# Designing a minibinder against a DUF4404 family protein

A single phenylalanine stood out in the binding site on this DUF4404 family protein from Pseudoalteromonas. It was the only aromatic residue on a largely helical surface rich in glutamate and lysine.

Target sequence: MEFDVAKTLQDISGQVVGELGDAGSAFAGELGKAFAEKQQSLAELSDAYLSGELDETELKQELAREQKVIEAQLFTLEITAKAAIQKAVNGVMDGLVSTLKGAL

Starting 80-residue minibinder: SKKEKRDGFLRRVTQDDFEQVLAKLEFYEKSDNPETRRLARRLKKELKRAAATGSTRALAQALDDILSELKAHRIALENQ

This is the structural model for those sequences.
Amino acid sequence: MEFDVAKTLQDISGQVVGELGDAGSAFAGELGKAFAEKQQSLAELSDAYLSGELDETELKQELAREQKVIEAQLFTLEITAKAAIQKAVNGVMDGLVSTLKGAL
Amino acid sequence: SKKEKRDGFLRRVTQDDFEQVLAKLEFYEKSDNPETRRLARRLKKELKRAAATGSTRALAQALDDILSELKAHRIALENQ
Repeated sequence: MEFDVAKTLQDISGQVVGELGDAGSAFAGELGKAFAEKQQSLAELSDAYLSGELDETELKQELAREQKVIEAQLFTLEITAKAAIQKAVNGVMDGLVSTLKGAL
Repeated sequence: SKKEKRDGFLRRVTQDDFEQVLAKLEFYEKSDNPETRRLARRLKKELKRAAATGSTRALAQALDDILSELKAHRIALENQ
């Protein structure tokens, strides 16, 4: 693999979860599972961006749908954790976009 | 062509999204909440109908609509 999406997601997720402290620790396992289920799709979108088949706007549009799927997978965890979950998922997606832009 | 390459990987990503959302809707069909069960049954029919068209664009649009409805339902439950 030319771009290691799994390692990148692990690095970004760990940083984002760590920044959330106790709230992040409470759902870190579920976040990891949700992103692992999306790893292949995120890799394909990342590769399409790096190859020029998607531009940044199109990448963000497709990632927004993937974000909605991830949030739906986490929907039933904890109502009190909803804001932290949304913040964590947003942070990972923003980190992915930033990392991909830097790789160009 | 670029359009053909884009449609190819979008088909694969959209199919994966379909499978994950279908599984979640089947989970919600067993919810203790009757409003959630009714919504899940309706959305599952809509999702399967869109998939049956064979159109990736129709399926992606249905997924986006369904995910928006699931989010709205979650917000409504949260406010009860």

All structures and binding outcomes described here were computed rather than measured.

At the start, binder helix 1 ran from the target's E53 and E58, past L45 and K38, to T76. Binder helix 3 met the target's K68, V69, K82 and that phenylalanine, F75. Each design made one mutation in the parent, meaning the best binder up to that point.

## 1. Design A60D

The A60D variant was predicted to bind about as tightly as the parent. On binder helix 3, alanine had only grazed target R65, whereas aspartate formed a salt bridge and a backbone hydrogen bond with it. However, binder D64 lost its salt bridge to target K68, so the gain and loss may have cancelled. The parent was retained.

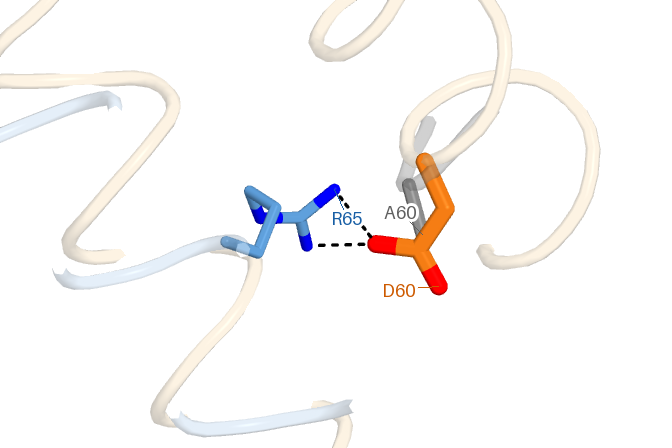
A60D beside target R65, with the old side chain in gray, the new one in orange and the target residue in blue. Each close-up shows one of several predicted models, with close polar atoms joined by dashes; a bond that most other predictions lack is treated as absent in the text.

## 2. Design D17W

The computed binding outlook for D17W was strongly negative. On binder helix 1, aspartate had formed a salt bridge with target K38 and rested against V69, close to the like charge of E66. The variant could not be placed reliably on the target, so its contacts were unknown. Plausibly, a bulky neutral ring suited this charged spot poorly. D17 stayed.

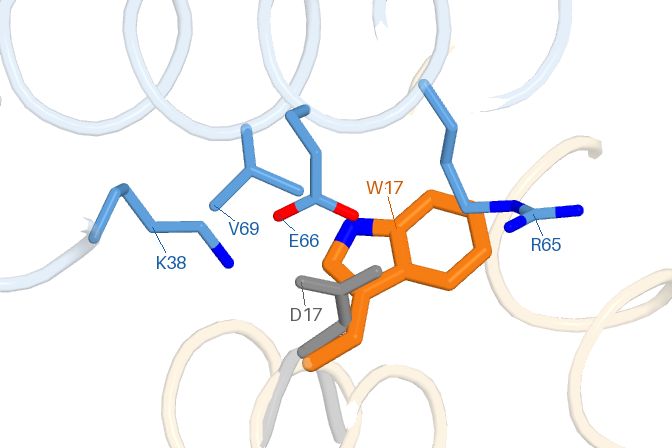
D17W laid onto the parent's pose, with target K38, R65, E66 and V69.

## 3. Design F9V

F9V greatly improved predicted binding. The phenylalanine on binder helix 1 had lain against target L45, A48, E53 and L54. Valine kept the first two and added target E44, leaving the loop residues behind. Elsewhere, binder L77 met target L77, and binder D64 lost its salt bridge to target K68.

Removing the phenylalanine may have let the binder settle differently, although the contacts did not explain so large a gain. F9V became the parent.

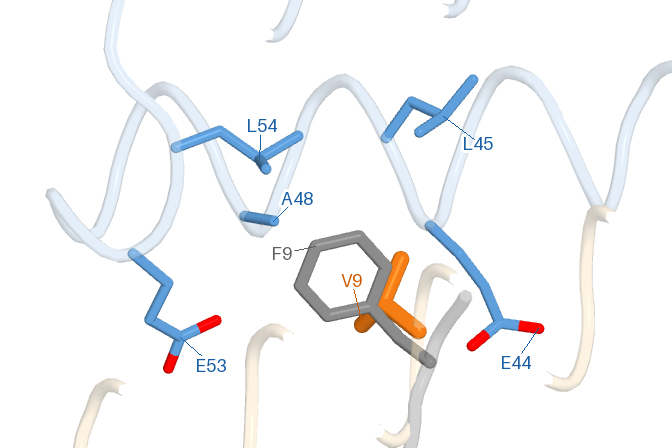
F9V with target E44, L45, A48, E53 and L54.

## 4. Design R6K

Binding was modelled for R6K, which neither helped nor hurt appreciably. Like arginine, lysine at this helix 1 position lay along target E53 and L54 and formed a salt bridge with E58. Either long, positive side chain seemed able to serve this acidic patch. The parent kept R6.

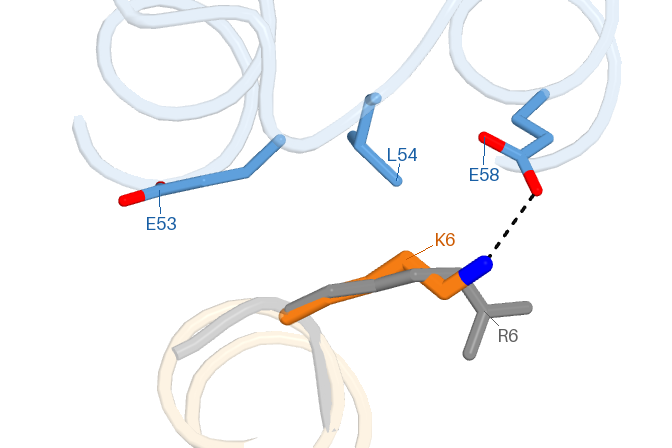
R6K with target E53, L54 and E58.

## 5. Design R12H

In the R12H variant, predicted recognition of the target was about equal to the parent's. Arginine on binder helix 1 had formed a salt bridge with target E44. Histidine hydrogen-bonded to that glutamate and packed against both it and target Q40, while binder V9 lost touch with target L45. One polar arrangement apparently substituted for another, and the mutation was not kept.

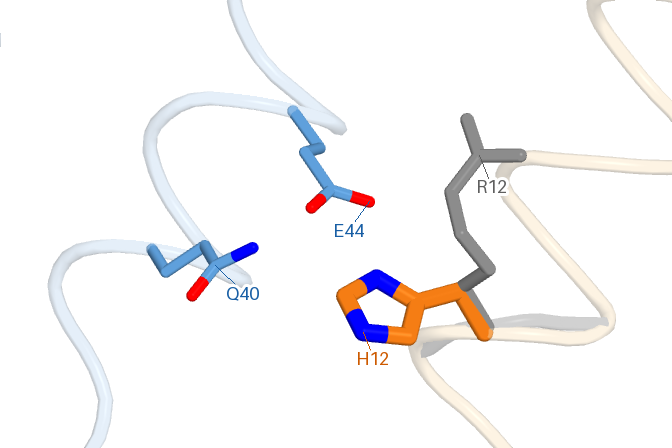
R12H with target Q40 and E44.

## 6. Design V13A

The V13A variant was predicted to bind less tightly than the parent. Valine on binder helix 1 had nestled against target S41 and L45, but alanine only skimmed target S41 and E66. Binder L10 gained contact with target L54, and target R65 exchanged its salt bridge to binder D64 for one to D17 while also meeting binder L63. In this parent, those adjustments apparently did not make up for the lost packing. V13 stayed.

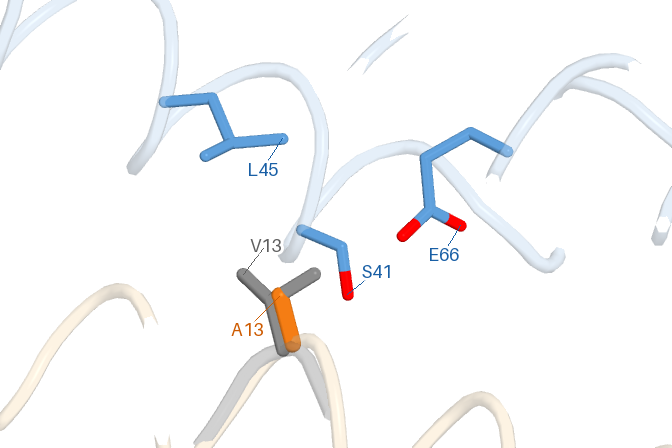
V13A with target S41, L45 and E66.

## 7. Design K5R

K5R had essentially no effect on predicted binding. Lysine, early in binder helix 1, had rested on target E53. Arginine kept that contact and added a salt bridge, while binder K24 settled against target Q73. An exposed ion pair competes with water, which may be why this one brought no clear benefit. The parent was unchanged.

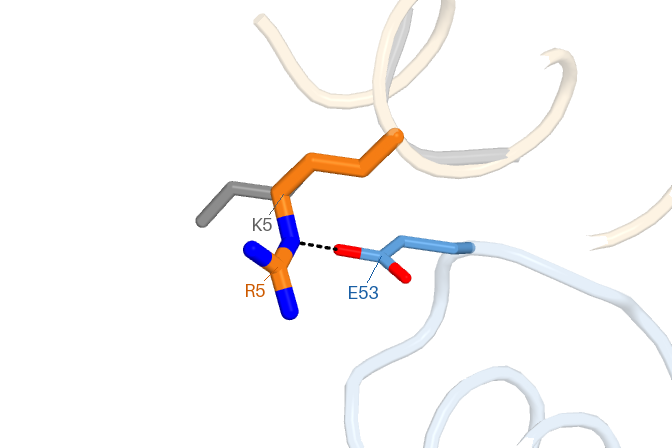
K5R with target E53.

## 8. Design K24I

Binding was modelled for K24I, which helped. In the parent, this lysine on helix 1 had made only glancing contact with target A72, Q73 and F75. Isoleucine packed against target A72 and Q73, and its branched hydrocarbon probably covered that patch better than a flexible, charged chain could.

Binder Q20 also gained a hydrogen bond to target K38, and binder F27 and L63 met target T76 and R65, respectively. Target L77 lost its contacts with binder Y28 and L77. The parent became F9V/K24I.

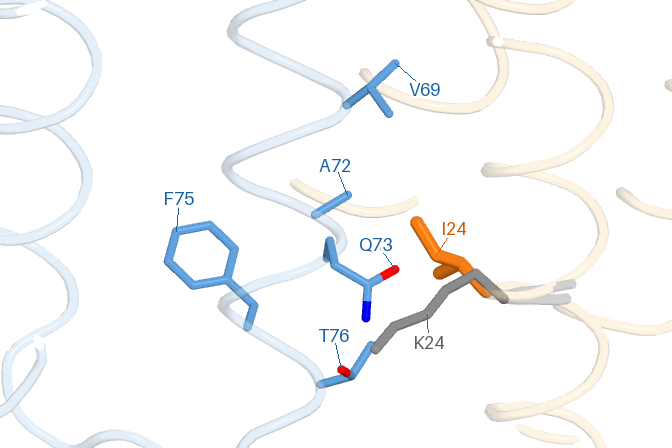
K24I with target V69, A72, Q73, F75 and T76.

## 9. Design V9Y

In the V9Y variant, predicted recognition roughly matched the parent's. Valine had been touching target E44 and L45. Tyrosine spread across target E44, D47, A48 and E53 and hydrogen-bonded to D47. Because this large ring was tolerated, size alone was unlikely to explain the earlier advantage of valine over phenylalanine. The hydrogen bond may have offset a cost of the ring. V9 stayed.

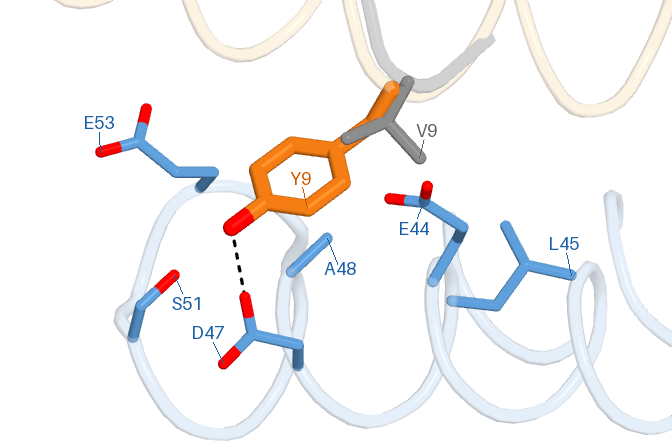
V9Y with target E44, L45, D47, A48, S51 and E53.

## 10. Design K71I

K71I improved predicted binding. On binder helix 3, lysine had scarcely reached target Q86, whereas isoleucine lay against target K68 and F75. An aromatic ring and the hydrocarbon stem of a lysine both offer nonpolar surface, which probably suited isoleucine.

Binder S68 also gained a hydrogen bond to target K68. Target R65 gave up its salt bridge with binder D64 for one with binder D17 and a hydrogen bond with binder T14. The parent became F9V/K24I/K71I.

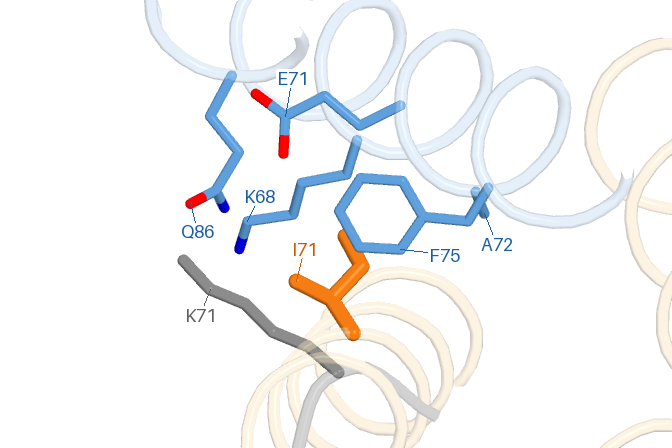
K71I with target K68, E71, A72, F75 and Q86.

## 11. Design Q20I

The complex with the Q20I variant was predicted to be about as tight as the parent's. Glutamine on binder helix 1 had hydrogen-bonded to target K38 and touched V69. Isoleucine could not make that bond but packed against target K38, V69 and Q73, apparently an even trade. Binder R74 also moved away from the like charge of target K82. The mutation was not kept.

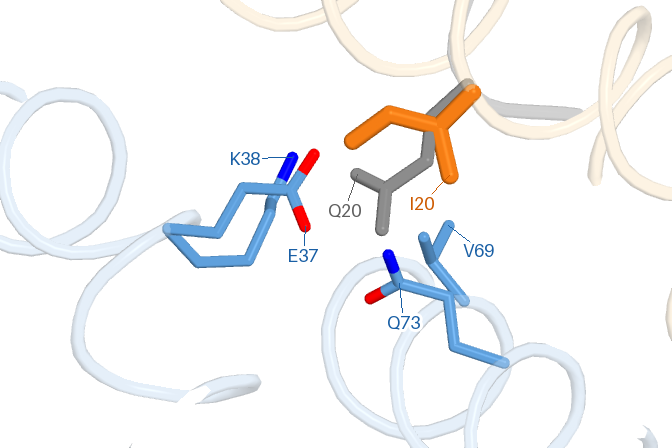
Q20I with target E37, K38, V69 and Q73.

## 12. Design S68Q

The computed binding outlook for S68Q was neutral. Serine on binder helix 3 had hydrogen-bonded to target K68, but the longer glutamine found no lasting partner. Target R65 shifted from binder T14 and D17 to binder A60 and D64. The serine's bond therefore seemed dispensable, though S68 remained in the parent.

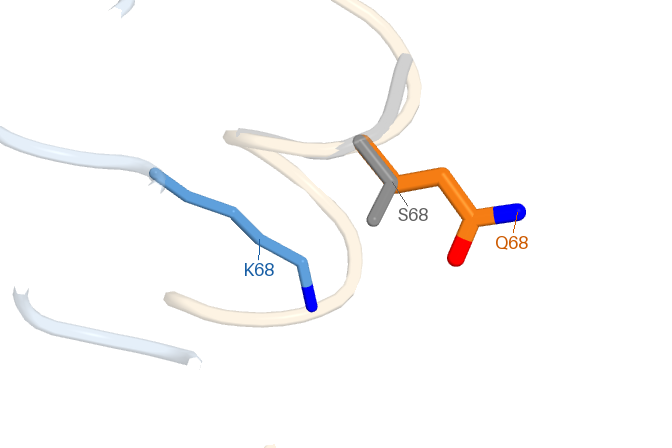
S68Q with target K68.

## 13. Design L67M

L67M left predicted binding about the same. Leucine and methionine, nonpolar and similar in size, both reached from binder helix 3 to target K68 and V69. Among the surrounding changes, binder V21 replaced D17 against target V69, and target R65 left binder T14 and D17 for a backbone hydrogen bond with binder A60. The preserved packing probably accounted for the tie, and L67 stayed.

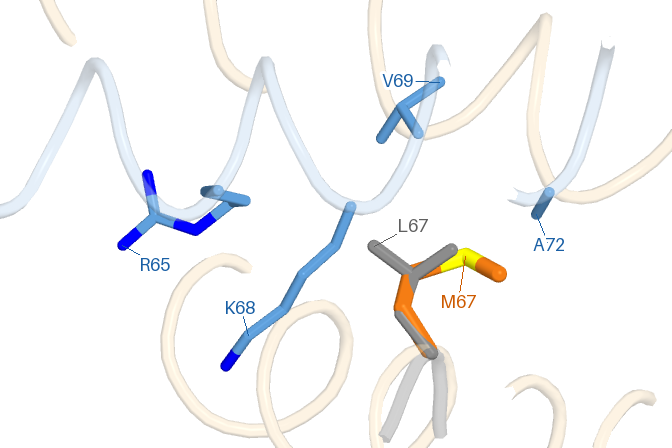
L67M with target R65, K68, V69 and A72.

## 14. Design I71Y

Binding was modelled for I71Y, which hurt it. Isoleucine had touched both target K68 and F75. Tyrosine kept F75 but left K68, extending to pack against and hydrogen-bond with target Q86. Binder D64 switched its salt bridge from target K68 to R65, which released binder T14 and D17, and binder R74 bonded to the backbone of target F75.

A compact nonpolar fit seemed to be worth more here than the new hydrogen bonds. The parent kept I71.

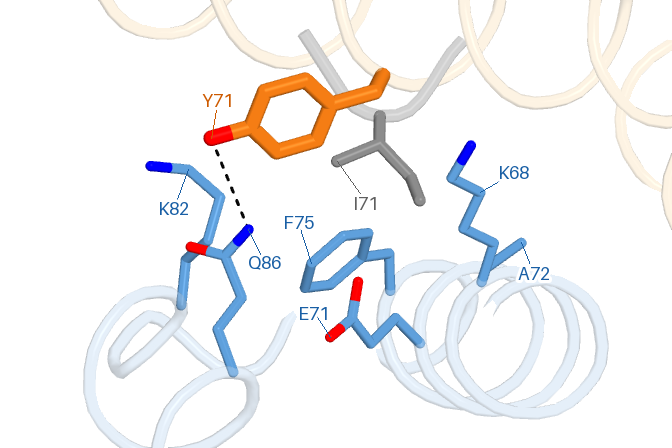
I71Y with target K68, E71, A72, F75, K82 and Q86.

## 15. Design Q20V

In the Q20V variant, predicted recognition was on a par with the parent's. Valine gave up glutamine's hydrogen bond to target K38 and rested against target V69 and Q73. As with isoleucine here, nonpolar contact appeared to compensate for the polar one without surpassing it. Q20 stayed.

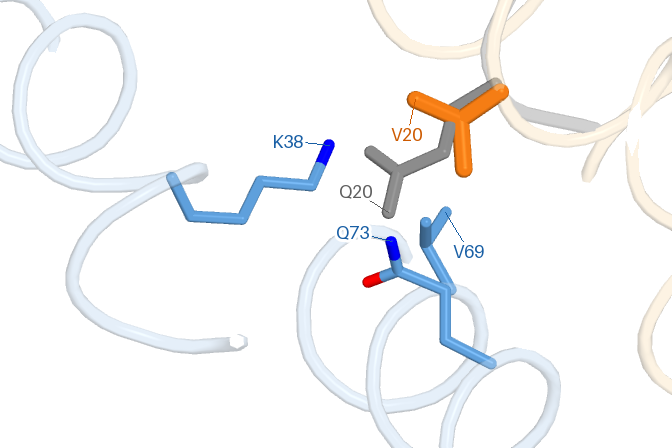
Q20V with target K38, V69 and Q73.

## 16. Design V9Q

The V9Q variant was expected to bind about as tightly as the parent. Glutamine preserved valine's packing against target E44 and added a hydrogen bond to target D47. Nearby, binder K5 left target E53 for a salt bridge with D47, and binder R6 traded its salt bridge with target E58 for a bond to the E53 backbone. This end of helix 1 seemed to allow several comparable arrangements. V9 was retained.

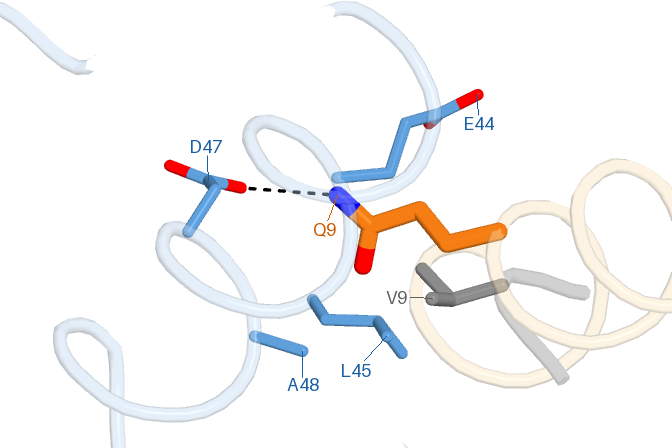
V9Q with target E44, L45, D47 and A48.

## 17. Design V13A in a later parent

The computed binding outlook for V13A, now made in F9V/K24I/K71I, was neutral. Alanine again lost valine's packing against target S41 and L45, only brushing target S41, E62, R65 and E66. Binder V9 and L10 gained contact with target A48 and L54, respectively, and binder Q20 hydrogen-bonded to target Q73.

The same mutation had weakened predicted binding in design 6. The interface may since have become less dependent on this valine, but the contacts did not settle the question. V13 stayed.

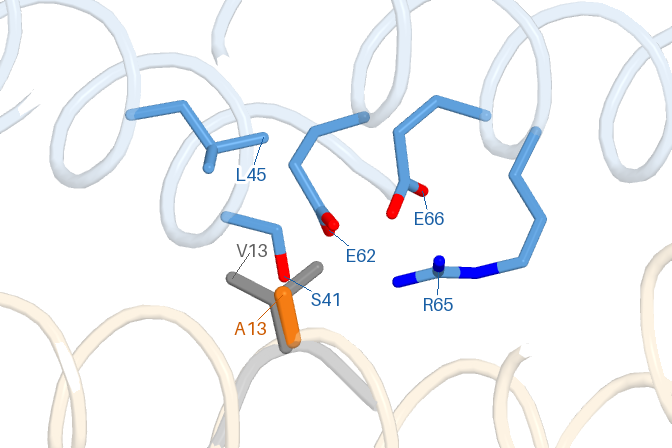
V13A with target S41, L45, E62, R65 and E66.

## The best design and what the target favored

The best design was F9V/K24I/K71I, predicted to bind far better than the starting minibinder.

Final sequence: SKKEKRDGVLRRVTQDDFEQVLAILEFYEKSDNPETRRLARRLKKELKRAAATGSTRALAQALDDILSELIAHRIALENQ

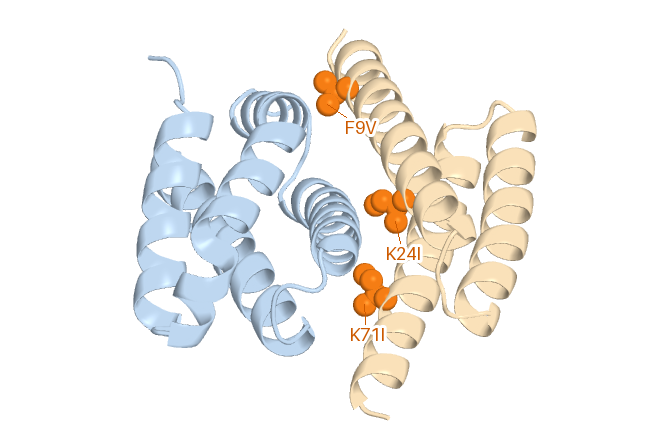
The whole final complex, with the target in pale blue, the binder in pale orange and the side chains of F9V/K24I/K71I as orange spheres.

The predictions favored branched nonpolar side chains facing the target helix that carries F75. Isoleucine outperformed lysine at binder position 24, against target A72 and Q73, and at position 71, against target K68 and F75. Binder position 67 accepted leucine or methionine. At position 9, valine was strongly favored over phenylalanine, although tyrosine and glutamine, both bonding to target D47, matched it in later parents. Valine was the safer choice at position 13, since alanine was tolerated in only one of two parents.

Complementary charges surrounded this packing in the final model. Binder R6 and R12 paired with target E58 and E44, binder D16 and D17 with target K38, and binder D64 and E78 with target K68 and K82. Binder D17 also reached target R65. The substitutions tried at binder positions 5, 6, 12, 20, 60 and 68 made little difference, even when they added a salt bridge.

Overall, the predictions favored a binder that kept aspartate at 17 and isoleucine at 24 and 71, and that avoided phenylalanine at 9, tryptophan at 17, lysine at 24, and lysine or tyrosine at 71.